# Tuning a nanobody against a bacterial MGMT family protein

Our target was a bacterial protein of the MGMT family, a group best known for repairing alkylated DNA. The site lay mainly on helices near its N-terminus and the loop between them, with the C-terminal tail at one edge.

The target sequence: MTSLSARIYEIVRNIPRGEVMTYGQIAEMLGDKRLARAVGNALHKNPDRENIPCHRVVNFKGELSKSFAFGGIEAQRRLLESEGVEVVGDKVVIVNN

The starting nanobody: EVKLVESGGGLVQPGGSLRLSCAASGRTSNLIVMGWYRQTPGKQRDLVAGITRNGLAWYGDSVKGRFTISRDNTKNTVYLQMNSLKPEDTAVYYCAASGPLRRPGGDALYWGQGTQVTVSS

Here is the predicted structure of the unmutated complex.
């Protein structure tokens, strides 16, 4: 049986470079929207930043995390921008065209 | 966007088997997670099973060992093999999918219309 954290990390591993998901999306697919806090906690404790791209997870409004574990919101911004994601006012800009 | 169409539901005797399918169409690239939920009247939808694009699966406690989720990424289709069916498995089964965020502040999951599974003698 795969632990909750392991399931969270596996979903996050599958987020393509240049894309994001929300805490709520991940939580709901794991069975319960109320797991969003547990998703955030697991990503904060991410044991392997290089292979678990927790910077690709944002809140439902697209906002970056002020408590991002690997150097705060500025580090998350730089990682996302290096992947081609535009960030304005601490929110990702989703380009569909 | 993404449209999910379930099939394979029906009436089956206890101990029997059914296989559900859910075909995704539209902008299906990068559907990261797909899954099945079920709902009985008067209750909330419960997770039955989920699966990532690369095949990691998880199950609700009540179906573990009896149901198997699988996924064919070339057909954008997810399957639920349901064995050893019990009357308590009777429900509407919904396909769900999630991919990269497209509308901040909006609904992020795609849902099918549901397919009825009835387990009765």
């Amino acid at each position: 049986m795969t632990s909750l954290s392991a399931r969270i990390y596996e979903i996050v591993r599958n987020i393509p470079r240049g894309e994001v998901m929300t805490y709520g999306q991940i939580a709901e697919m794991l069975g319960d929207k109320r797991l969003a806090r547990a998703v955030g906690n697991a990503l904060h404790k991410n044991p392997d930043r290089e292979n678990i791209p927790c910077h690709r997870v944002v809140n439902f409004k697209g906002e970056l995390s002020k408590s991002f574990a690997f150097g705060g919101i500025e580090a998350q911004r730089r990682l996302l921008e290096s992947e081609g994601v535009e960030v304005v006012g601490d929110k990702v800009v989703i380009v569909n065209n | 966007e993404v449209k999910l169409v379930e099939s394979g539901g029906g009436l089956v005797q206890p101990g029997g088997s059914l296989r559900l399918s859910c075909a995704a169409s539209g902008r299906t690239s990068n559907l990261i997670v797909m899954g099945w939920y079920r709902q009985t009247p008067g209750k909330q939808r419960d997770l039955v099973a989920g699966i990532t694009r690369n095949g990691l699966a998880w199950y609700g406690d009540s179906v573990k060992g009896r149901f198997t989720i699988s996924r064919d990424n070339t057909k954008n289709t997810v399957y639920l093999q349901m064995n050893s069916l019990k009357p308590e498995d009777t429900a509407v089964y919904y396909c769900a999918a999630s991919g990269p965020l497209r509308r901040p502040g909006g609904d992020a999951l795609y849902w099918g219309q549901g397919t009825q599974v009835t387990v009765s003698s």

Numbering ran sequentially along each chain, rather than by an antibody scheme. Every structure and every effect on binding was computed, not measured.

Let's get our bearings in the starting model. The binder's CDR1 rested on target Ile11, Met21 and Met29, while CDR2 lay along the helix bearing Arg7, Glu10 and Asn14. CDR3 paired its backbone with target Val20, made a salt bridge to Glu19 and gathered around Gln25. From the framework, Tyr37 hydrogen-bonded to the backbone of target Glu28 and Met29.

## 1. L56F

We began in CDR2 with L56F, and predicted binding was improved. The leucine had rested against target Glu10. Phenylalanine kept that contact and reached Thr2 and Arg7 too, while binder Asn54 traded its hydrogen bond to Glu10 for one from its backbone to target Asn14. The broad ring probably covered the helix surface better. This mutant became the best design so far.

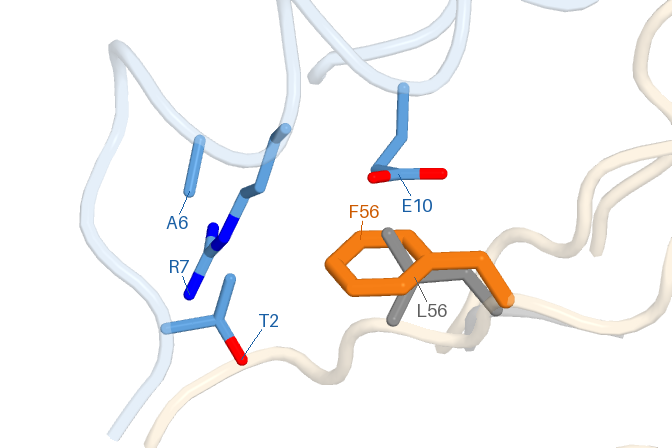
L56F, with the old side chain in gray, the new one in orange, and target Thr2, Ala6, Arg7 and Glu10 in blue. Dashes in these pictures mark polar contacts in a single prediction; the discussion ignores those that don't recur across predictions.

## 2. G105H

With G105H, in CDR3, predicted binding was unchanged. Glycine had made a backbone-to-backbone hydrogen bond with target Phe60. Histidine instead leaned against Phe60 and Lys61, and binder Pro104 lost touch with that lysine. The gains and losses may have cancelled, and we kept glycine.

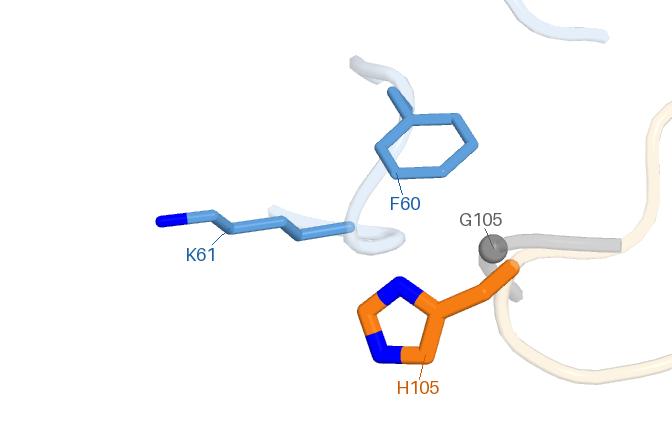
G105H beside target Phe60 and Lys61.

## 3. D107S

D107S, also in CDR3, was predicted to leave binding about the same. Neither aspartate nor serine held a steady contact with the target, so the negative charge seemed to matter little in this design. Aspartate stayed.

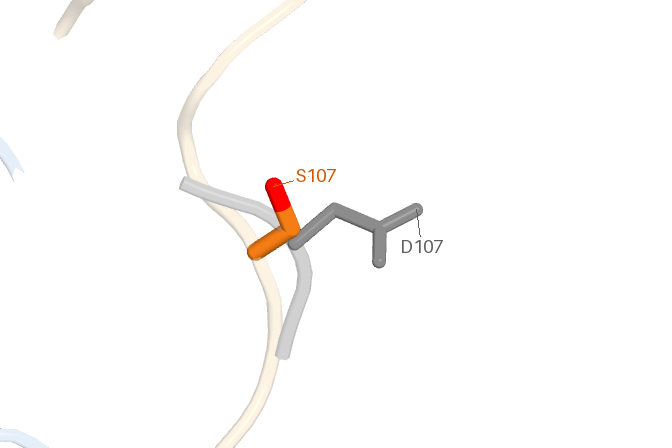
D107S, with no target residue near enough to be drawn.

## 4. G35I

The CDR1 mutation G35I was predicted to impair binding. Glycine had only grazed target Met29, whereas isoleucine pressed against it. But binder Trp58 lost target Leu30, and binder Thr52 lost Glu10. A branched side chain here may have nudged CDR2 out of place, so added contact need not mean a better fit.

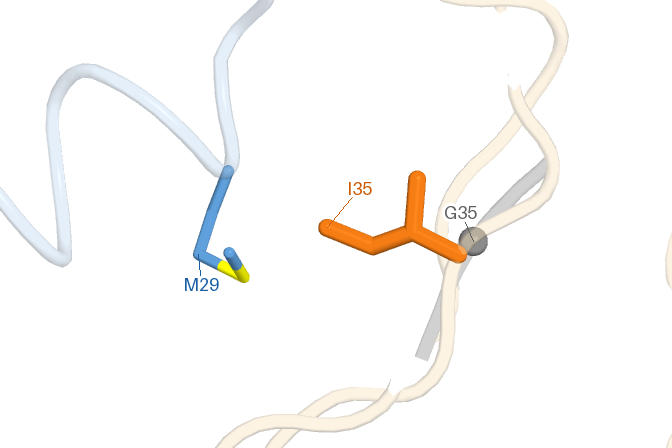
G35I next to target Met29.

## 5. N54G

N54G, in CDR2, made no appreciable difference to predicted binding. Asparagine had hydrogen-bonded to target Asn14 through both side chain and backbone. Glycine preserved the backbone bond, suggesting that the side-chain bond was dispensable. The mutation was not carried forward.

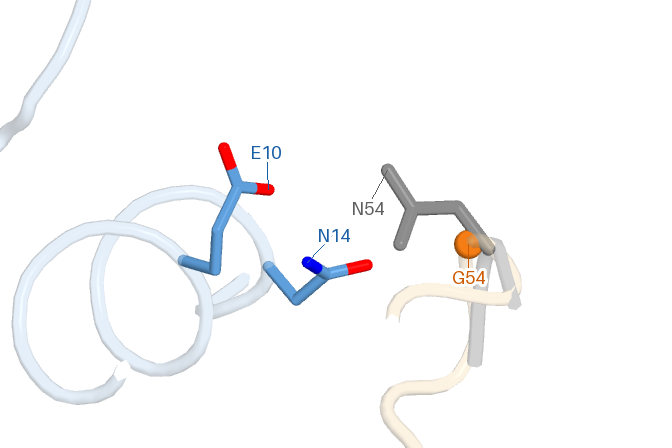
N54G with target Glu10 and Asn14.

## 6. R102Q

The CDR3 mutant R102Q was expected to bind about as well as the best design so far. Arginine's salt bridge to target Glu19 disappeared, and glutamine merely brushed Ile94. Why so little cost? Perhaps because water competes well for charged groups at a protein surface. Arginine remained.

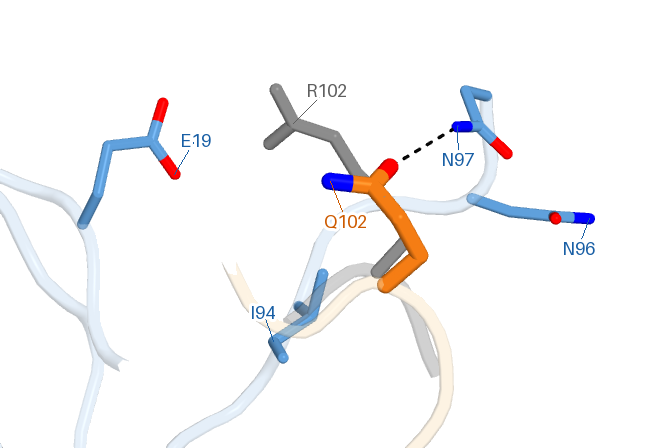
R102Q among target Glu19, Ile94, Asn96 and Asn97.

## 7. W58D

Back in CDR2, W58D gave a predicted loss of binding. Tryptophan had spread across target Arg7, Ile11 and Leu30. Aspartate formed a salt bridge with Arg7 but let go of both hydrophobic residues. The new charge pair apparently could not make up for uncovering that nonpolar patch.

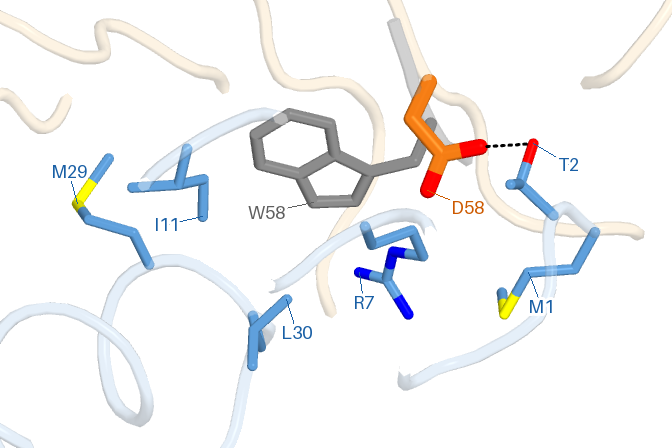
W58D with target Met1, Thr2, Arg7, Ile11, Met29 and Leu30.

## 8. T52Q

T52Q, in the same loop, was predicted to diminish binding sharply. Threonine had nestled against target Glu10, Ile11 and Asn14. Glutamine kept those contacts and added hydrogen bonds to the backbone of Glu10 and Ile11, yet binder Asn54 lost its bonds to Asn14. The longer side chain probably pushed the neighboring turn away from the helix.

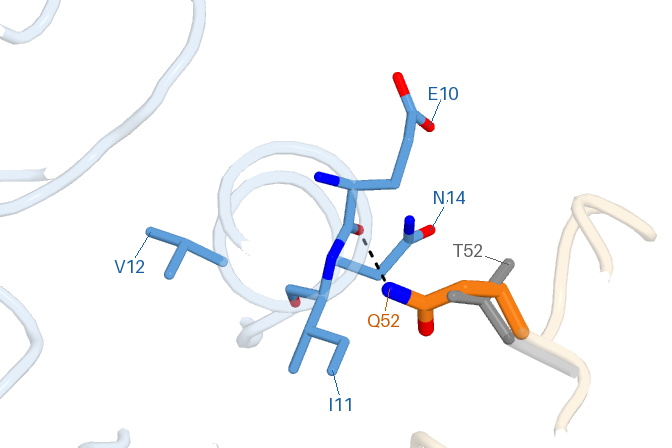
T52Q against target Glu10, Ile11, Val12 and Asn14.

## 9. Y59W

For Y59W, at the end of CDR2, predicted binding held level. Tyrosine had scarcely reached target Arg7, and tryptophan found no lasting partner, so the larger ring seemed to have nothing to cover. Binder Arg27 picked up a contact with target Asn97, without evident benefit. We stayed with tyrosine.

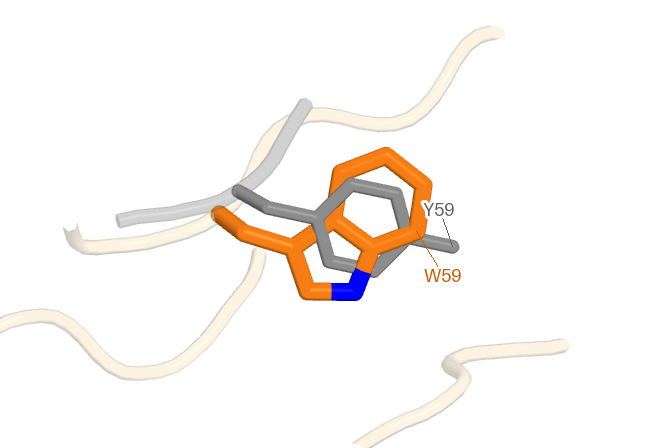
Y59W, with no target residue close enough to appear.

## 10. S98Q

The CDR3 mutant S98Q was expected to be a weaker binder. Serine had hydrogen-bonded to target Gln25 and touched Met29. Glutamine did both, and also reached Met21 and the backbone of Gln25. Meanwhile, binder Thr52 and Trp58 lost target Glu10 and Leu30, respectively. As with G35I, extra bulk near Met29 may have shifted the rest of the interface.

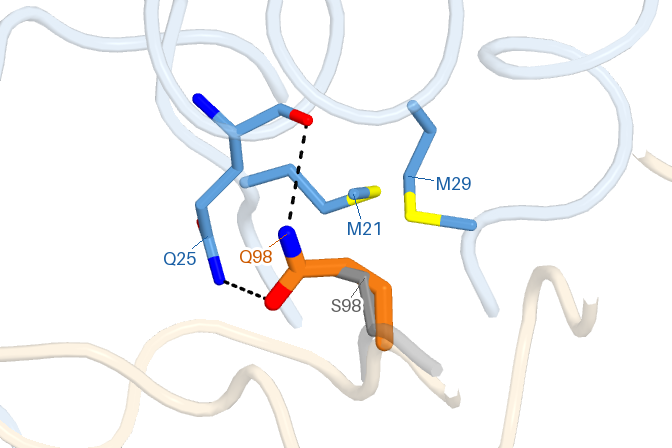
S98Q beside target Met21, Gln25 and Met29.

## 11. P100Y

Predicted binding was reduced by P100Y, further along CDR3. Proline had lain against target Glu19. Tyrosine extended to Pro16 as well, but binder Ile32 lost its own contact with Pro16. The ring may have displaced a neighbor, and removing proline may also have loosened the loop.

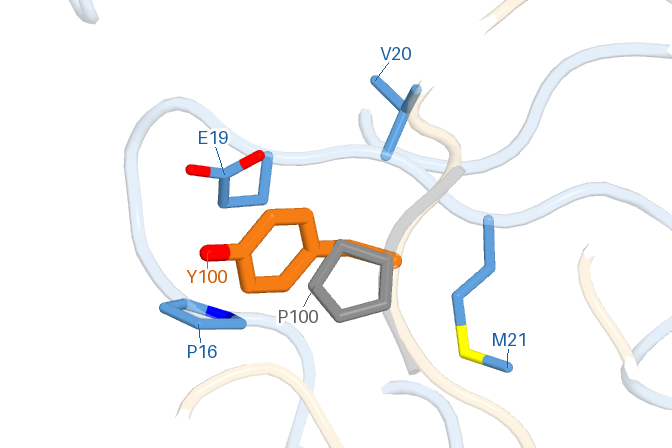
P100Y with target Pro16, Glu19, Val20 and Met21.

## 12. R102K

R102K, in CDR3, was predicted to be neutral for binding. Although lysine kept the positive charge, it did not keep the salt bridge to target Glu19, and only skimmed Ile94, Asn96 and Asn97. Like glutamine at this position, it suggested that the bridge contributed little. Again we retained arginine.

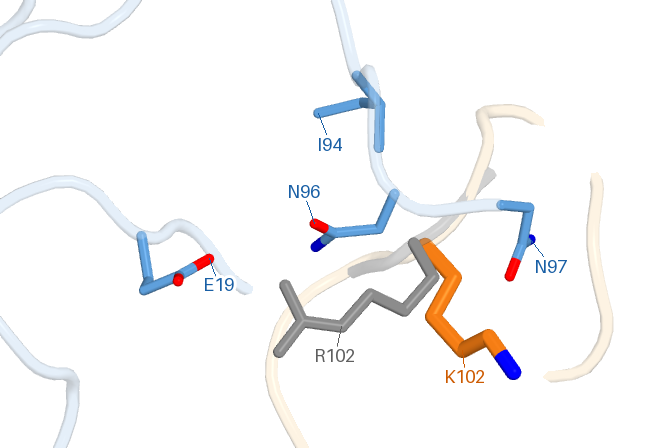
R102K near target Glu19, Ile94, Asn96 and Asn97.

## 13. S98Y

S98Y brought a large predicted loss of binding. Tyrosine still touched target Gln25 and Met29, but serine's hydrogen bond to Gln25 was gone, and binder Ala108 no longer rested on that residue. Binder Trp58 also slipped from target Leu30 to Met29. Together with S98Q, this suggested a cramped spot in CDR3, where the penalty grew with side-chain size.

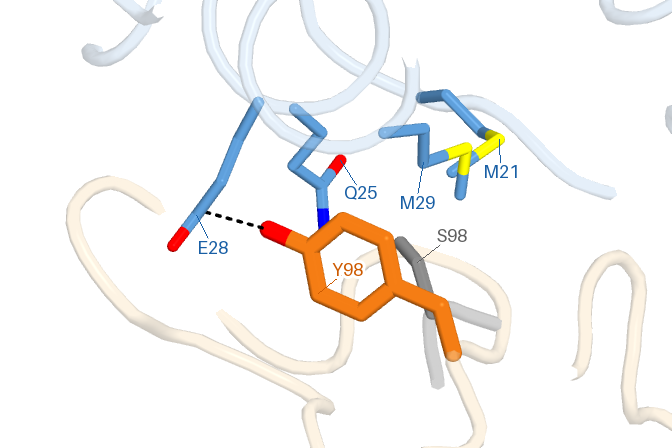
S98Y with target Met21, Gln25, Glu28 and Met29.

## 14. W58Y and A108G

W58Y in CDR2 and A108G in CDR3 were together predicted to boost binding. Tyrosine kept tryptophan's contacts with target Arg7 and Leu30, gave up Ile11, and hydrogen-bonded to the backbone of Met29. Glycine lost alanine's packing against target Gln25 but preserved the backbone hydrogen bond to it. Elsewhere, the backbone of binder Tyr59 bonded to target Arg7, and binder Ala96 met Met29.

Slimmer residues may have let the surfaces settle together, though we could not credit either mutation alone. Both were carried forward in the best design so far.

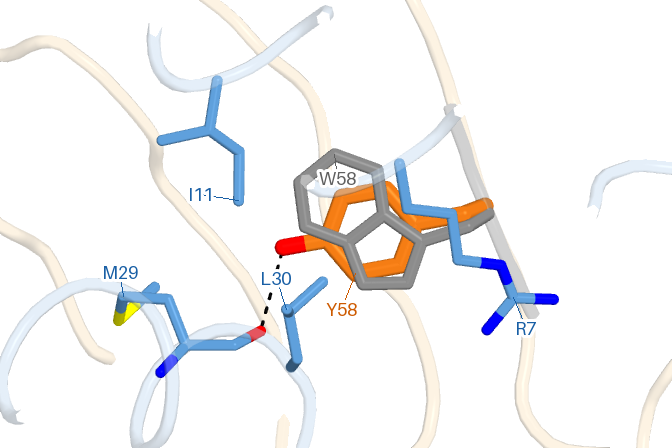
W58Y with target Arg7, Ile11, Met29 and Leu30.

## 15. T52R

The CDR2 mutant T52R was expected to be a much weaker binder. Threonine had been sitting against target Ile11. With arginine, the binder could not be placed reliably on the target, so there were no new contacts to read. A shortage of room beside the helix would explain both this result and T52Q.

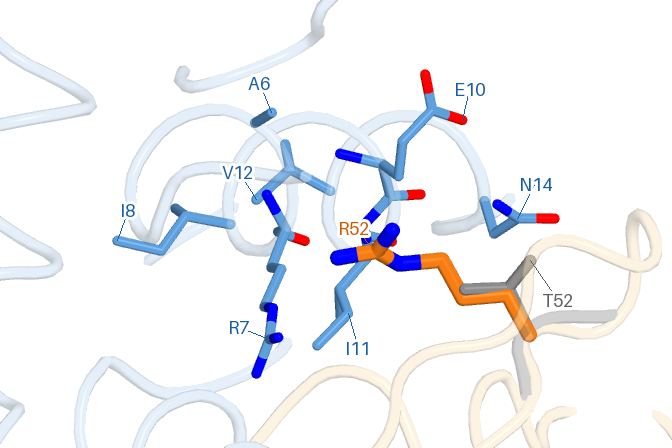
T52R laid onto the earlier design's pose, with target Ala6, Arg7, Ile8, Glu10, Ile11, Val12 and Asn14.

## 16. I32A and R102Y

Combining I32A in CDR1 with R102Y in CDR3 was predicted to impair binding. Isoleucine had covered target Asn14, Ile15, Pro16 and Met21, whereas alanine reached only Asn14. Tyrosine gave up arginine's salt bridge to target Glu19 and hardly met Ile94 and Asn96. Since earlier replacements of Arg102 were tolerated, the lost hydrophobic packing was the likelier cause, but neither mutation was tested alone.

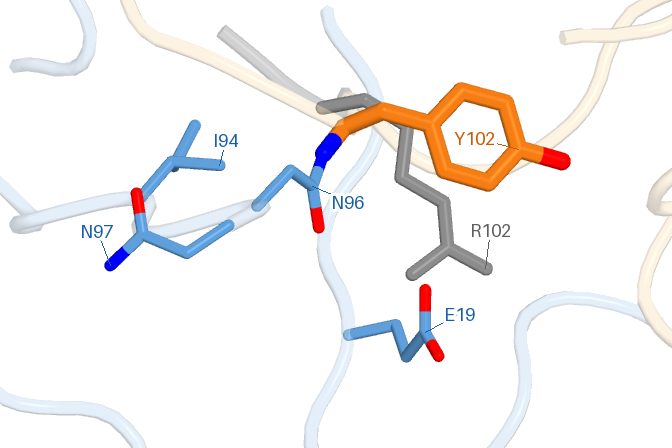
R102Y near target Glu19, Ile94, Asn96 and Asn97.

## 17. P104H and D107E

With P104H and D107E, both in CDR3, predicted binding was essentially unchanged. Histidine touched target Asn96 where proline had touched Ile94. Glutamate kept the bond that aspartate's backbone had by now formed with target Gln25, although binder Gly108 lost its own. These looked like minor rearrangements, and neither mutation was kept.

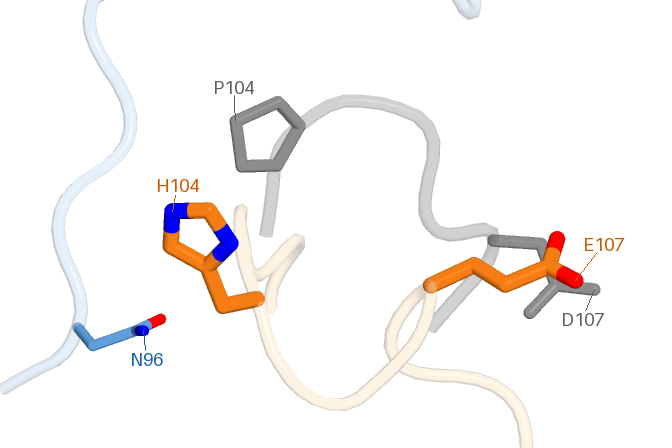
P104H and D107E with target Asn96, the old binder laid onto the new pose.

## 18. Y58Q

Y58Q, in CDR2, was predicted to diminish binding. Glutamine touched and hydrogen-bonded to target Arg7, but lost tyrosine's hold on Leu30 and the Met29 backbone. Binder Tyr37 and Ala96 also let go of Met29. As with aspartate here, a polar link to Arg7 seemed a poor substitute for an aromatic ring spanning the patch.

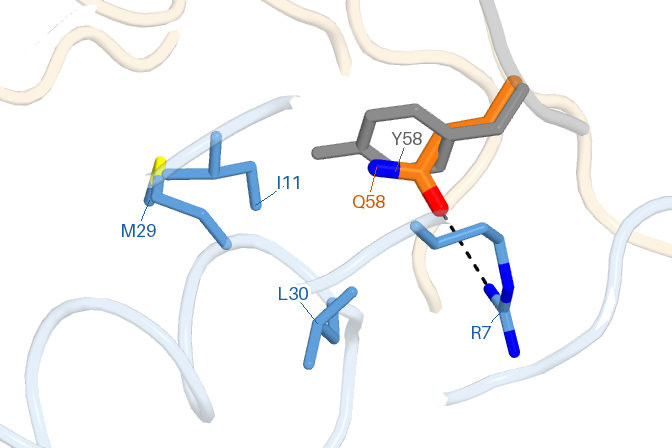
Y58Q with target Arg7, Ile11, Met29 and Leu30.

## 19. L109N

The CDR3 mutant L109N was expected to be a stronger binder. Leucine had lain against target Glu28 and Met29. Asparagine stayed on Met29, touched Gln25, and hydrogen-bonded to Glu28 and the backbone of Gln25. Binder Ile32 and Val33 also gained contact with target Ile11, and framework Gln44 bonded to target Arg34. An amide probably suited this partly polar helix face better than a hydrocarbon, and we kept it.

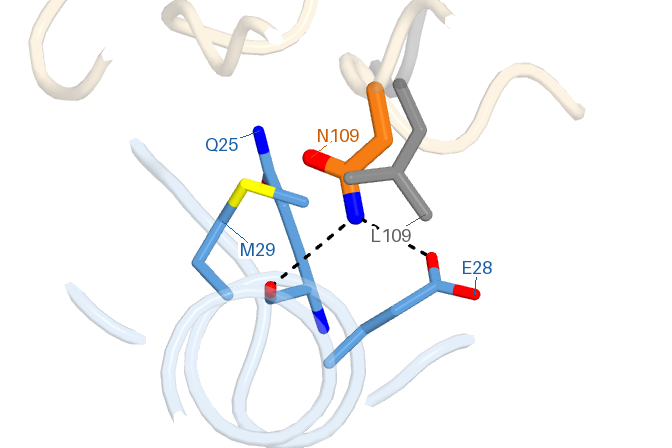
L109N against target Gln25, Glu28 and Met29.

## What this target wanted from a binder

The best design overall carried L56F, W58Y, A108G and L109N. It was expected to be a far stronger binder than the starting nanobody, and its interface was modelled with confidence.

Its sequence: EVKLVESGGGLVQPGGSLRLSCAASGRTSNLIVMGWYRQTPGKQRDLVAGITRNGFAYYGDSVKGRFTISRDNTKNTVYLQMNSLKPEDTAVYYCAASGPLRRPGGDGNYWGQGTQVTVSS

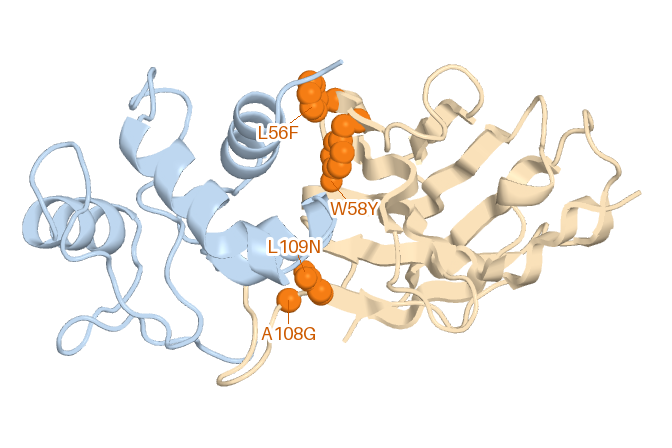
The whole final complex, with the target in pale blue, the binder in pale orange and the side chains that differ from the start as orange spheres.

So what should we take away? Along the target's first helix, the predictions favored aromatic rings: binder Phe56 over target Thr2, Arg7 and Glu10, and a ring at binder position 58 spanning Arg7 and Leu30. Tyrosine did well there when paired with Gly108. Around target Gln25 and Glu28, they favored compact hydrogen-bonding side chains, namely binder Ser98 and Asn109.

The modelled interface also rested on the binder's hydrophobic Ile32 and Val33, on Tyr37, and on the backbone pairing of Leu101 with target Val20, though none of these was changed alone. By contrast, binder positions 54, 59, 102, 104, 105 and 107 accepted the replacements tried with little predicted effect.

The predictions disfavored added bulk at binder positions 35, 52, 98 and 100, most severely at 52 and 98, and disfavored trading the ring at 58 for a smaller polar group. Several of those mutants made attractive new contacts and still lost predicted binding. What the predictions favored was a side chain that fitted the available space and left the surrounding interface well seated.